Designing a minibinder for a phage DUF559 protein

The starting design is a helical, 70-residue minibinder that sits against a helix and nearby loops of a DUF559 domain-containing protein from an uncultured Caudovirales phage. All structures and binding outcomes here are computational predictions, not measured results.

Target sequence: MKHDYSAAVRLACRALQIPEPTAEYVFALPRKFRADFCWIPQQIILEIEGGTWIQGRHSRGESDHEKYNLAASLGYRVFRTTPQKVGNLALYHLIKGLL

Starting design: QKIDVSDEEEEEVVDRVVAWIEGDNFEELVRVLKKLSRKGAESVIRGYFSRVGVTLSEEPAALYYEKLVQ

The two are predicted to dock like this:
């Protein structure tokens, strides 16, 4: 069964009274790189690594490098977590300080 | 004034919590958490995360309770 990390992120955001991010946001058109979650006004991306097999275990590393380098060049701050830690409020408290 | 619930009743509460959060109805979530014992409310919170495929391995349900209710 595919896990719906949006549900966990939404509760964490409510708990810390921060706005919910946009899920599955394409941040770099015409390149179609997709952020798992993005606080668009603040250019903050949250990626949950290891949470999906849609691209297999790994695309080729080059695609991941391109994605993150492009996000950085556009001014995004990228936070990474895992399925095991997506409920950790410390992560969202850190993000809250940037909002 | 607090209500204790059986394991079966707890599953029904978790079903409702899933629906409330999906529907952006956090007021009902908070109302139910306030009616339950602290232990029961924390168990419901753990149940919610379990239903969405997340185990609170490093974050206790108590902290979620504090932030959501208090």
């Amino acid at each position: 069964m595919k896990h719906d990390y949006s549900a966990a992120v939404r509760l964490a955001c409510r708990a810390l009274q921060i706005p919910e991010p946009t899920a599955e946001y394409v941040f770099a058109l015409p390149r179609k790189f997709r952020a798992d979650f993005c606080w668009i006004p603040q250019q903050i991306i949250l990626e949950i690594e290891g949470g999906t097999w849609i691209q297999g275990r790994h695309s080729r590393g080059e695609s991941d490098h391109e994605k993150y380098n492009l996000a950085a060049s556009l001014g995004y701050r990228v936070f990474r977590t895992t399925p095991q830690k997506v409920g950790n409020l410390a992560l969202y408290h850190l993000i809250k300080g940037l909002l | 004034q607090k209500i204790d619930v059986s394991d079966e009743e707890e599953e029904e509460v978790v079903d409702r919590v899933v629906a409330w959060i999906e529907g952006d109805n956090f007021e009902e979530l908070v109302r139910v958490l306030k009616k339950l014992s602290r232990k029961g409310a924390e168990s419901v919170i753990r149940g919610y995360f379990s239903r969405v495929g997340v185990t609170l391995s490093e974050e206790p349900a108590a902290l979620y309770y504090e932030k959501l209710v208090q």

Binder residues I21, F26, Y48, F49, Y64 and L68 surround the target's L11. The binder's D24 forms a salt bridge with target R10, while its loop residues V54 and L56 meet target Y5, V86 and G87. Each candidate is made from and compared with the template, meaning the best design so far.

What happens when Y64F and L68V are made together in helix 4? This candidate is expected to be a much weaker binder, and has no reliable pose. Phenylalanine lacks the hydroxyl with which Y64 can hydrogen-bond to the backbone of target G87, and valine has less reach toward target L11 and A15. Either loss could be responsible.

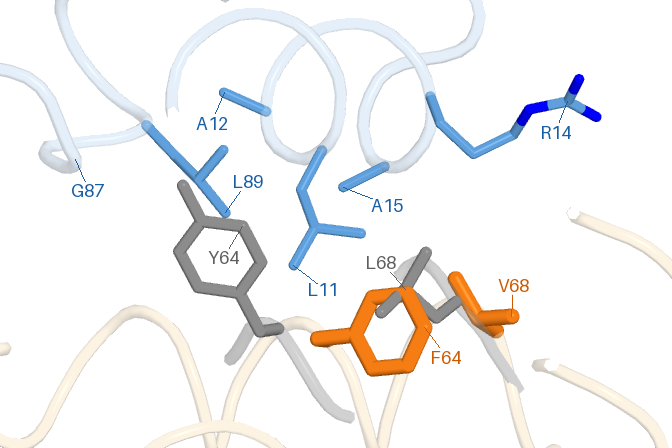
Y64F and L68V overlaid on the template's pose, with old side chains gray, new ones orange and target residues, including L11, A15 and G87, blue. The close-ups each come from a single predicted structure, whose polar contacts are dashed; the text goes by what most predictions agree on, which may be fewer bonds.

What does V54I do in the loop after helix 3? The result is expected to be a stronger binder, and becomes the template. Isoleucine meets the same target residues, Y5 and V86, and its extra carbon may fill the space better. Elsewhere, binder I21 gains contact with target A7, and binder E22 and D24 add a backbone hydrogen bond and packing, respectively, with target R10. Binder Y48 lets go of target A7, and F49 of target A8.

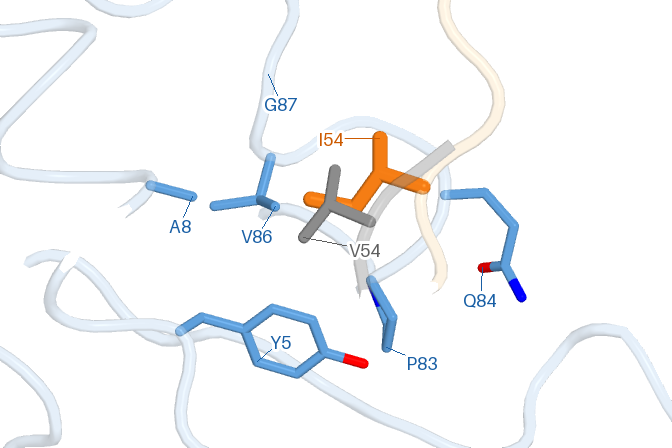
V54I beside target Y5 and V86.

How does Y64L fare? A much weaker binder is expected, with no dependable placement on the target. The tyrosine lies among target L11, A12, A15, G87 and L89. Leucine stays hydrophobic, but it cannot form the side-chain hydrogen bond and is probably too short to span that site.

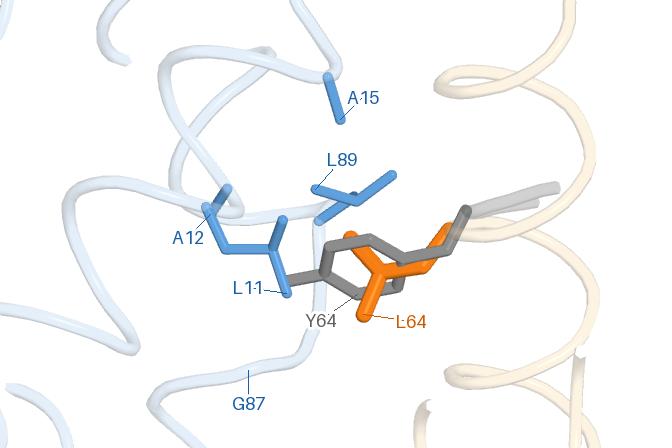
Y64L among target L11, A12, A15, G87 and L89.

What about K67I, further along helix 4? It is expected to be a far weaker binder. Lysine lies against target A15 and L16, whereas isoleucine reaches only A15, suggesting that a long, flexible chain fits better. Binder D24 gains a salt bridge with target R14, but the contacts with target A7 and R10 that came with V54I disappear.

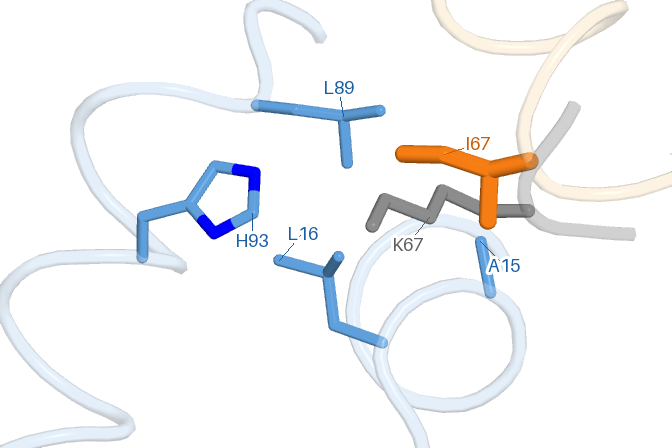
K67I near target A15 and L16.

How does L68M change things? The candidate is expected to be a weaker binder. In the template, leucine touches target L11, R14 and A15; methionine keeps L11 and A15 but loses R14. Leucine's branched shape may match this surface more closely.

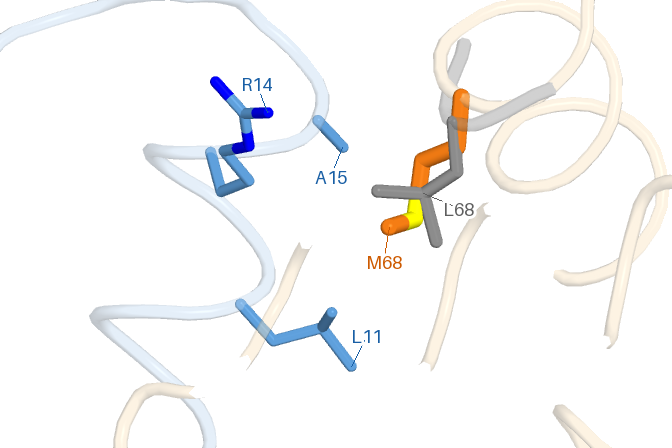
L68M facing target L11, R14 and A15.

And L68W at the same position? Here the expectation is a much weaker binder, and no convincing pose emerges. Tryptophan's large, rigid rings may not fit where leucine lies against the target helix.

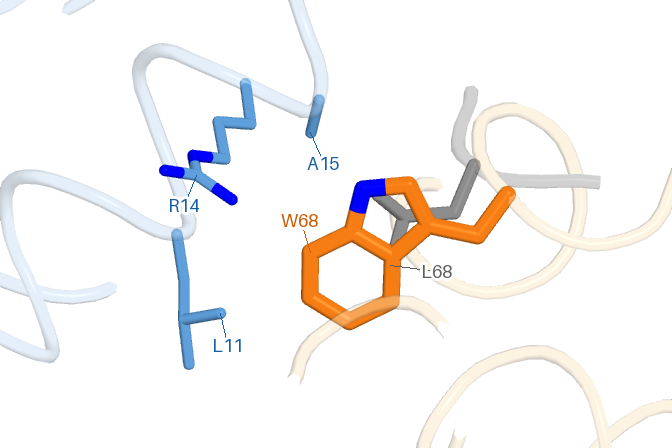
L68W with target L11, R14 and A15.

What follows from V52S in helix 3? The mutation is expected to give a weaker binder. Valine only grazes target H3 and Y5, and the smaller, polar serine grazes Y5 and A7, so local contacts explain little. A wider shift may matter: binder Y48 and F49 regain their starting contacts with target A7 and A8, while those gained with V54I vanish.

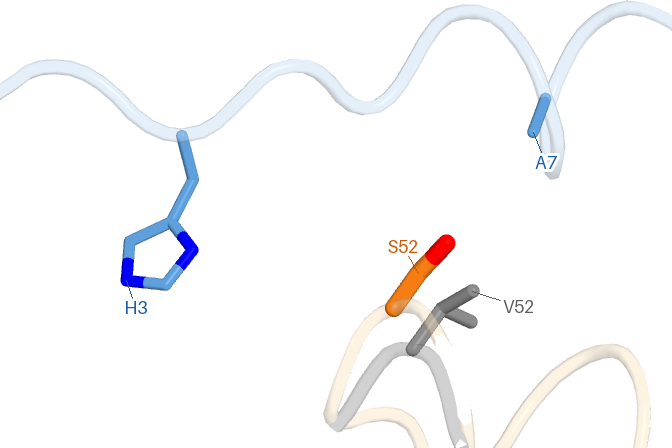
V52S near target H3 and A7.

What if E22V in helix 1 is paired with L63A in helix 4? The pair is expected to make a weaker binder. The backbone hydrogen bond from E22 to target R10 goes, and valine finds no lasting contact. Alanine brushes target L89 much as leucine does. Binder I21 and D24 also lose packing on target A7 and R10, which points toward the helix 1 side, although neither mutation is tested alone.

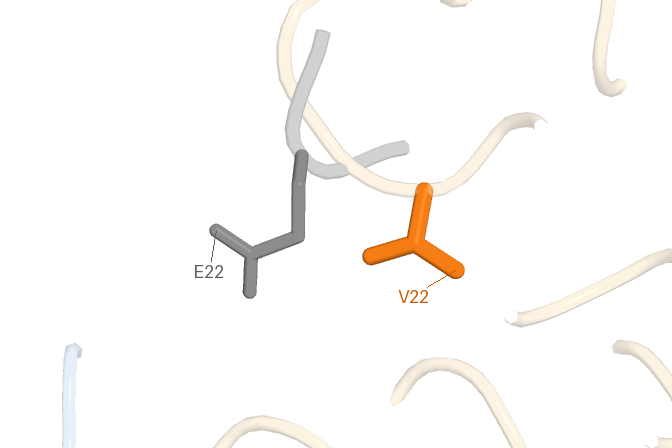
E22V, with the old binder overlaid on the new pose and no target residue near enough to draw.

How does helix 2 respond to F26D? This design is expected to be a weaker binder. The phenyl ring covers target R10, L11 and R14. Aspartate touches only R14 and forms a salt bridge with it, while binder E22 loses its hydrogen bond to target R10. The new charge pair apparently does not repay the lost packing.

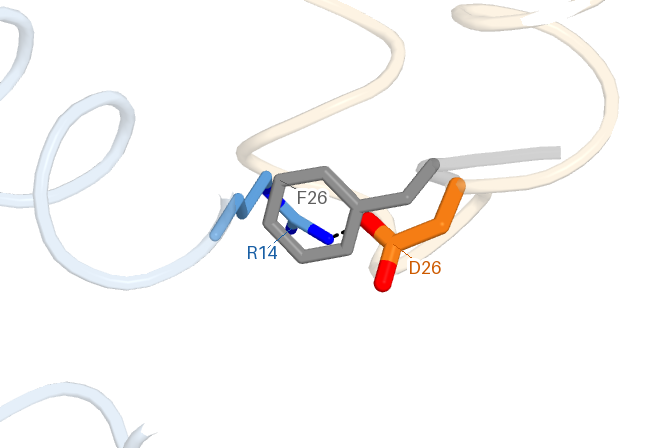
F26D beside target R14, with the old binder overlaid on the new pose.

What comes of combining L63V and L68W? A far weaker binder is expected, without a trustworthy pose. L63 only skims target L89 in the template, whereas L68 rests on the target helix. L68W alone gives a similar outcome, so its bulk could account for this one, leaving the effect of L63V unknown.

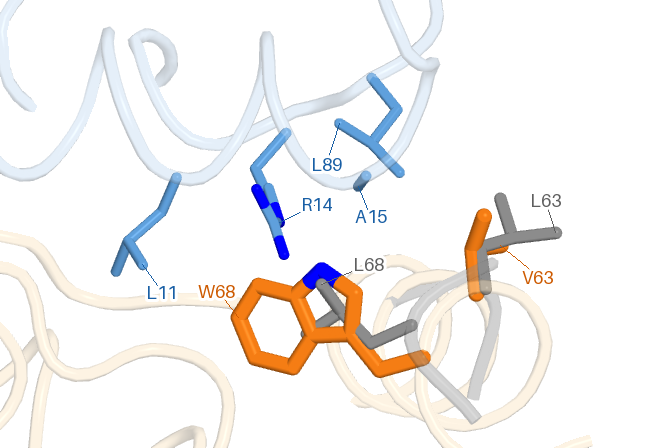
L68W and L63V with target L11, R14, A15 and L89.

What is the effect of L29K in helix 2? The candidate is expected to be a much weaker binder, and cannot be placed with confidence. L29 makes only glancing contact with target L11, too little to explain the drop. Lysine may bring a charge into hydrophobic surroundings or disturb the binder's own core.

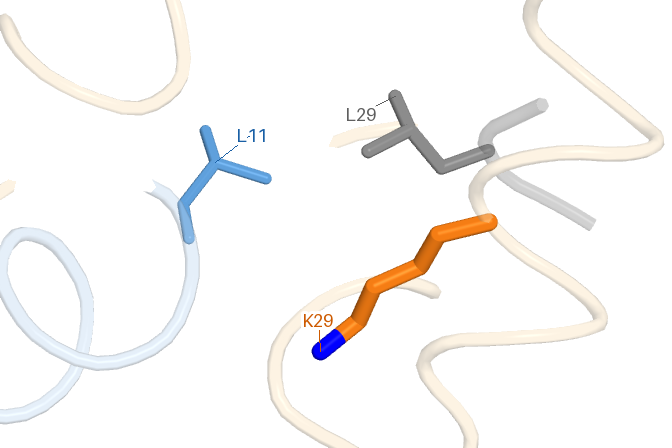
L29K near target L11.

Where do E22K in helix 1 and Y48K in helix 3 lead? Together they are expected to make a much weaker binder, with no reliable pose. In the template, E22 bonds through its backbone to target R10, while Y48 covers target L11 and hydrogen-bonds to the backbone of target A8. Losing the ring or adding positive charge near R10 could each hurt.

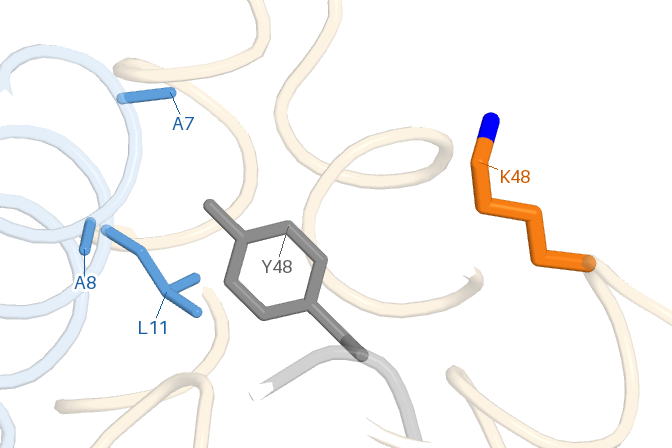
Y48K overlaid on the template's pose, beside target A7, A8 and L11.

What does F49N do in helix 3? It is expected to yield a far weaker binder. Phenylalanine rests against target L11 and G87, but asparagine holds no consistent contact. A small, polar amide seems a poor substitute for the ring between the target's helix and loop.

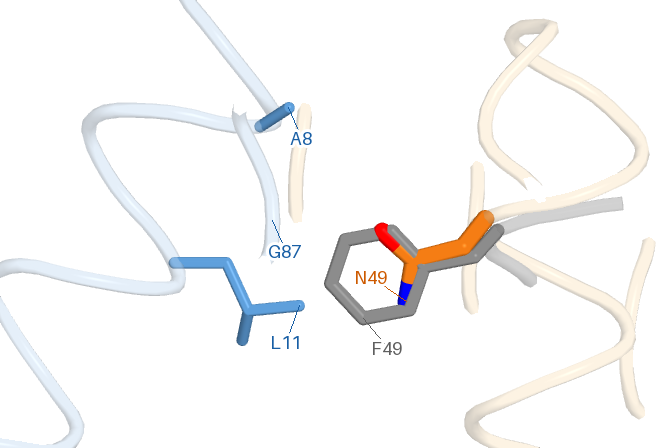
F49N with target A8, L11 and G87.

How about F49L, which keeps the position hydrophobic? This too is expected to be a much weaker binder. Leucine likewise fails to stay in touch with the target. Binder I54 trades target Y5 for G87, and binder D24 loses packing on target R10. Both substitutions suggest that position 49 needs the ring's reach and shape as well as its hydrophobicity.

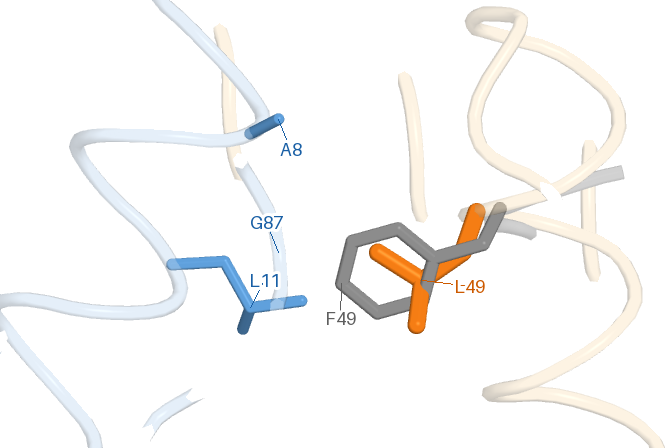
F49L with target A8, L11 and G87.

What happens with T55P in the loop before helix 4 and V69T near that helix's end? The candidate is expected to be a stronger binder, and both mutations enter the template. Proline reaches target Q84, where threonine has no lasting contact, and may also stiffen the loop. Position 69 has no steady partner on the target before or after. T55P is thus the likelier cause, though it is not isolated.

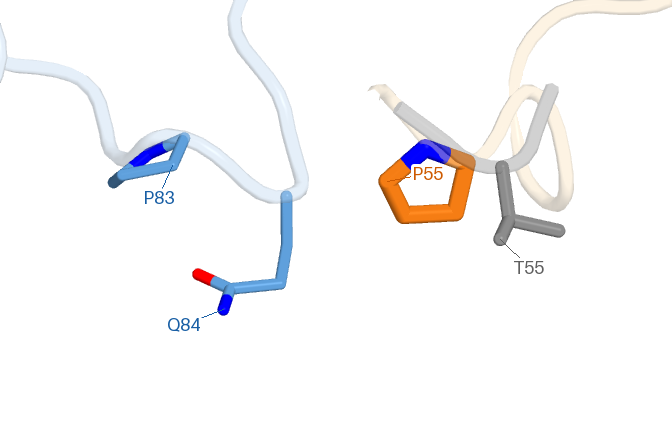
T55P beside target P83 and Q84.

How does P60M in helix 4 turn out? A stronger binder is expected, and this becomes the template. Proline makes no regular contact, while methionine lies against target N88 and L89. Binder Y48 and L56 also gain packing on target A8 and G87, respectively. The long, nonpolar side chain plausibly extends the interface along the target's loop.

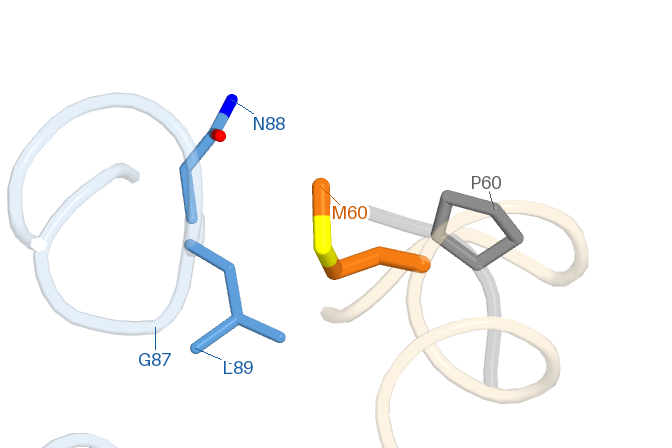
P60M beside target G87, N88 and L89.

What do F26N and M60V do together? They are expected to produce a weaker binder. Asparagine keeps target R14 but gives up R10 and L11. Valine only brushes target G87, N88 and L89, and binder L63 loses its packing on L89. Both smaller side chains cover less of the target, so both may contribute.

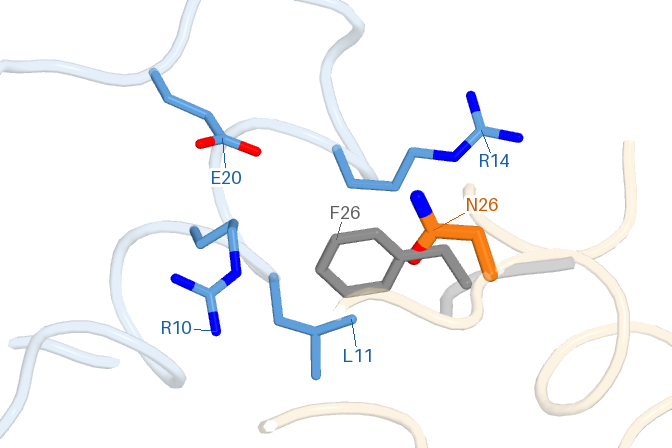
F26N near target R10, L11, R14 and E20.

What does Y64M bring? The result is expected to be a much weaker binder. Of the tyrosine's partners, methionine retains only target L89, losing the target helix and the hydrogen bond to G87. Binder F49 gains contact with target A8, evidently too little to compensate.

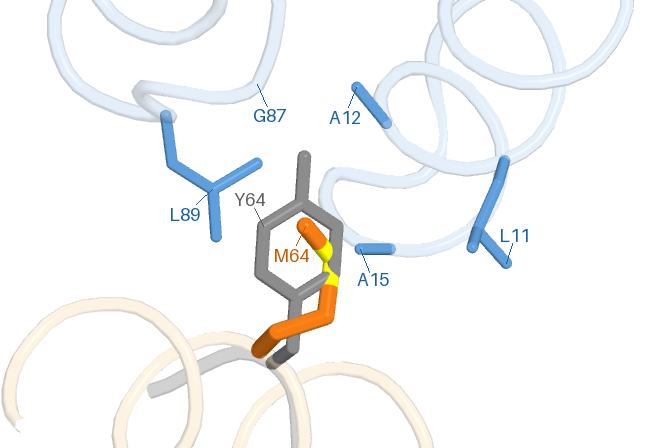
Y64M among target L11, A12, A15, G87 and L89.

And what of Y64R? It is expected to be a far weaker binder, with no credible pose. Arginine is long and can donate hydrogen bonds, but its charge probably suits the nonpolar site around target L11, A15 and L89 poorly.

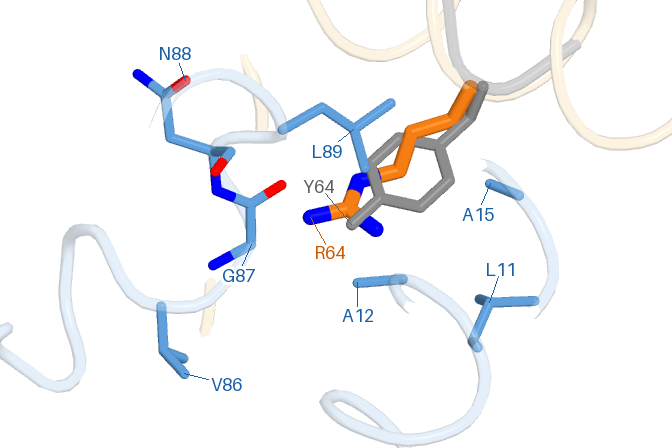
Y64R overlaid on the template's pose, near target L11, A15, G87 and L89.

The best design overall carries V54I, T55P, P60M and V69T. It is expected to be a much stronger binder than the starting design, and its interface is predicted with confidence.

Final design: QKIDVSDEEEEEVVDRVVAWIEGDNFEELVRVLKKLSRKGAESVIRGYFSRVGIPLSEEMAALYYEKLTQ

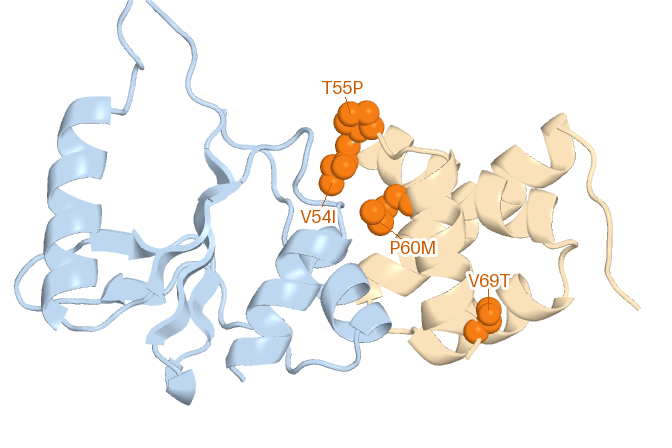
The final complex, with the target pale blue, the binder pale orange and side chains that differ from the start as orange spheres.

What, then, does this target want from a binder? The predictions favor a close, nonpolar fit around target L11, with aromatic rings at binder positions 26 and 49 and leucine at 68. At 64 they favor tyrosine, which spans the target's helix and loop and hydrogen-bonds to the backbone of G87. They also favor keeping binder L29, V52 and the long side chain of K67. Binder Y48 and the links from I21, E22 and D24 to target R10 belong to the same interface, though their separate contributions are untested.

Along the target's loops, the predictions favor added packing: binder I54 against Y5 and V86, M60 against N88 and L89, and probably P55 against Q84. They disfavor replacing the interface rings with smaller or polar side chains, placing charges around target L11, and putting a bulky ring at binder position 68. Even hydrophobic replacements at 49, 64 and 68 are predicted to weaken binding, so shape appears to matter alongside chemistry.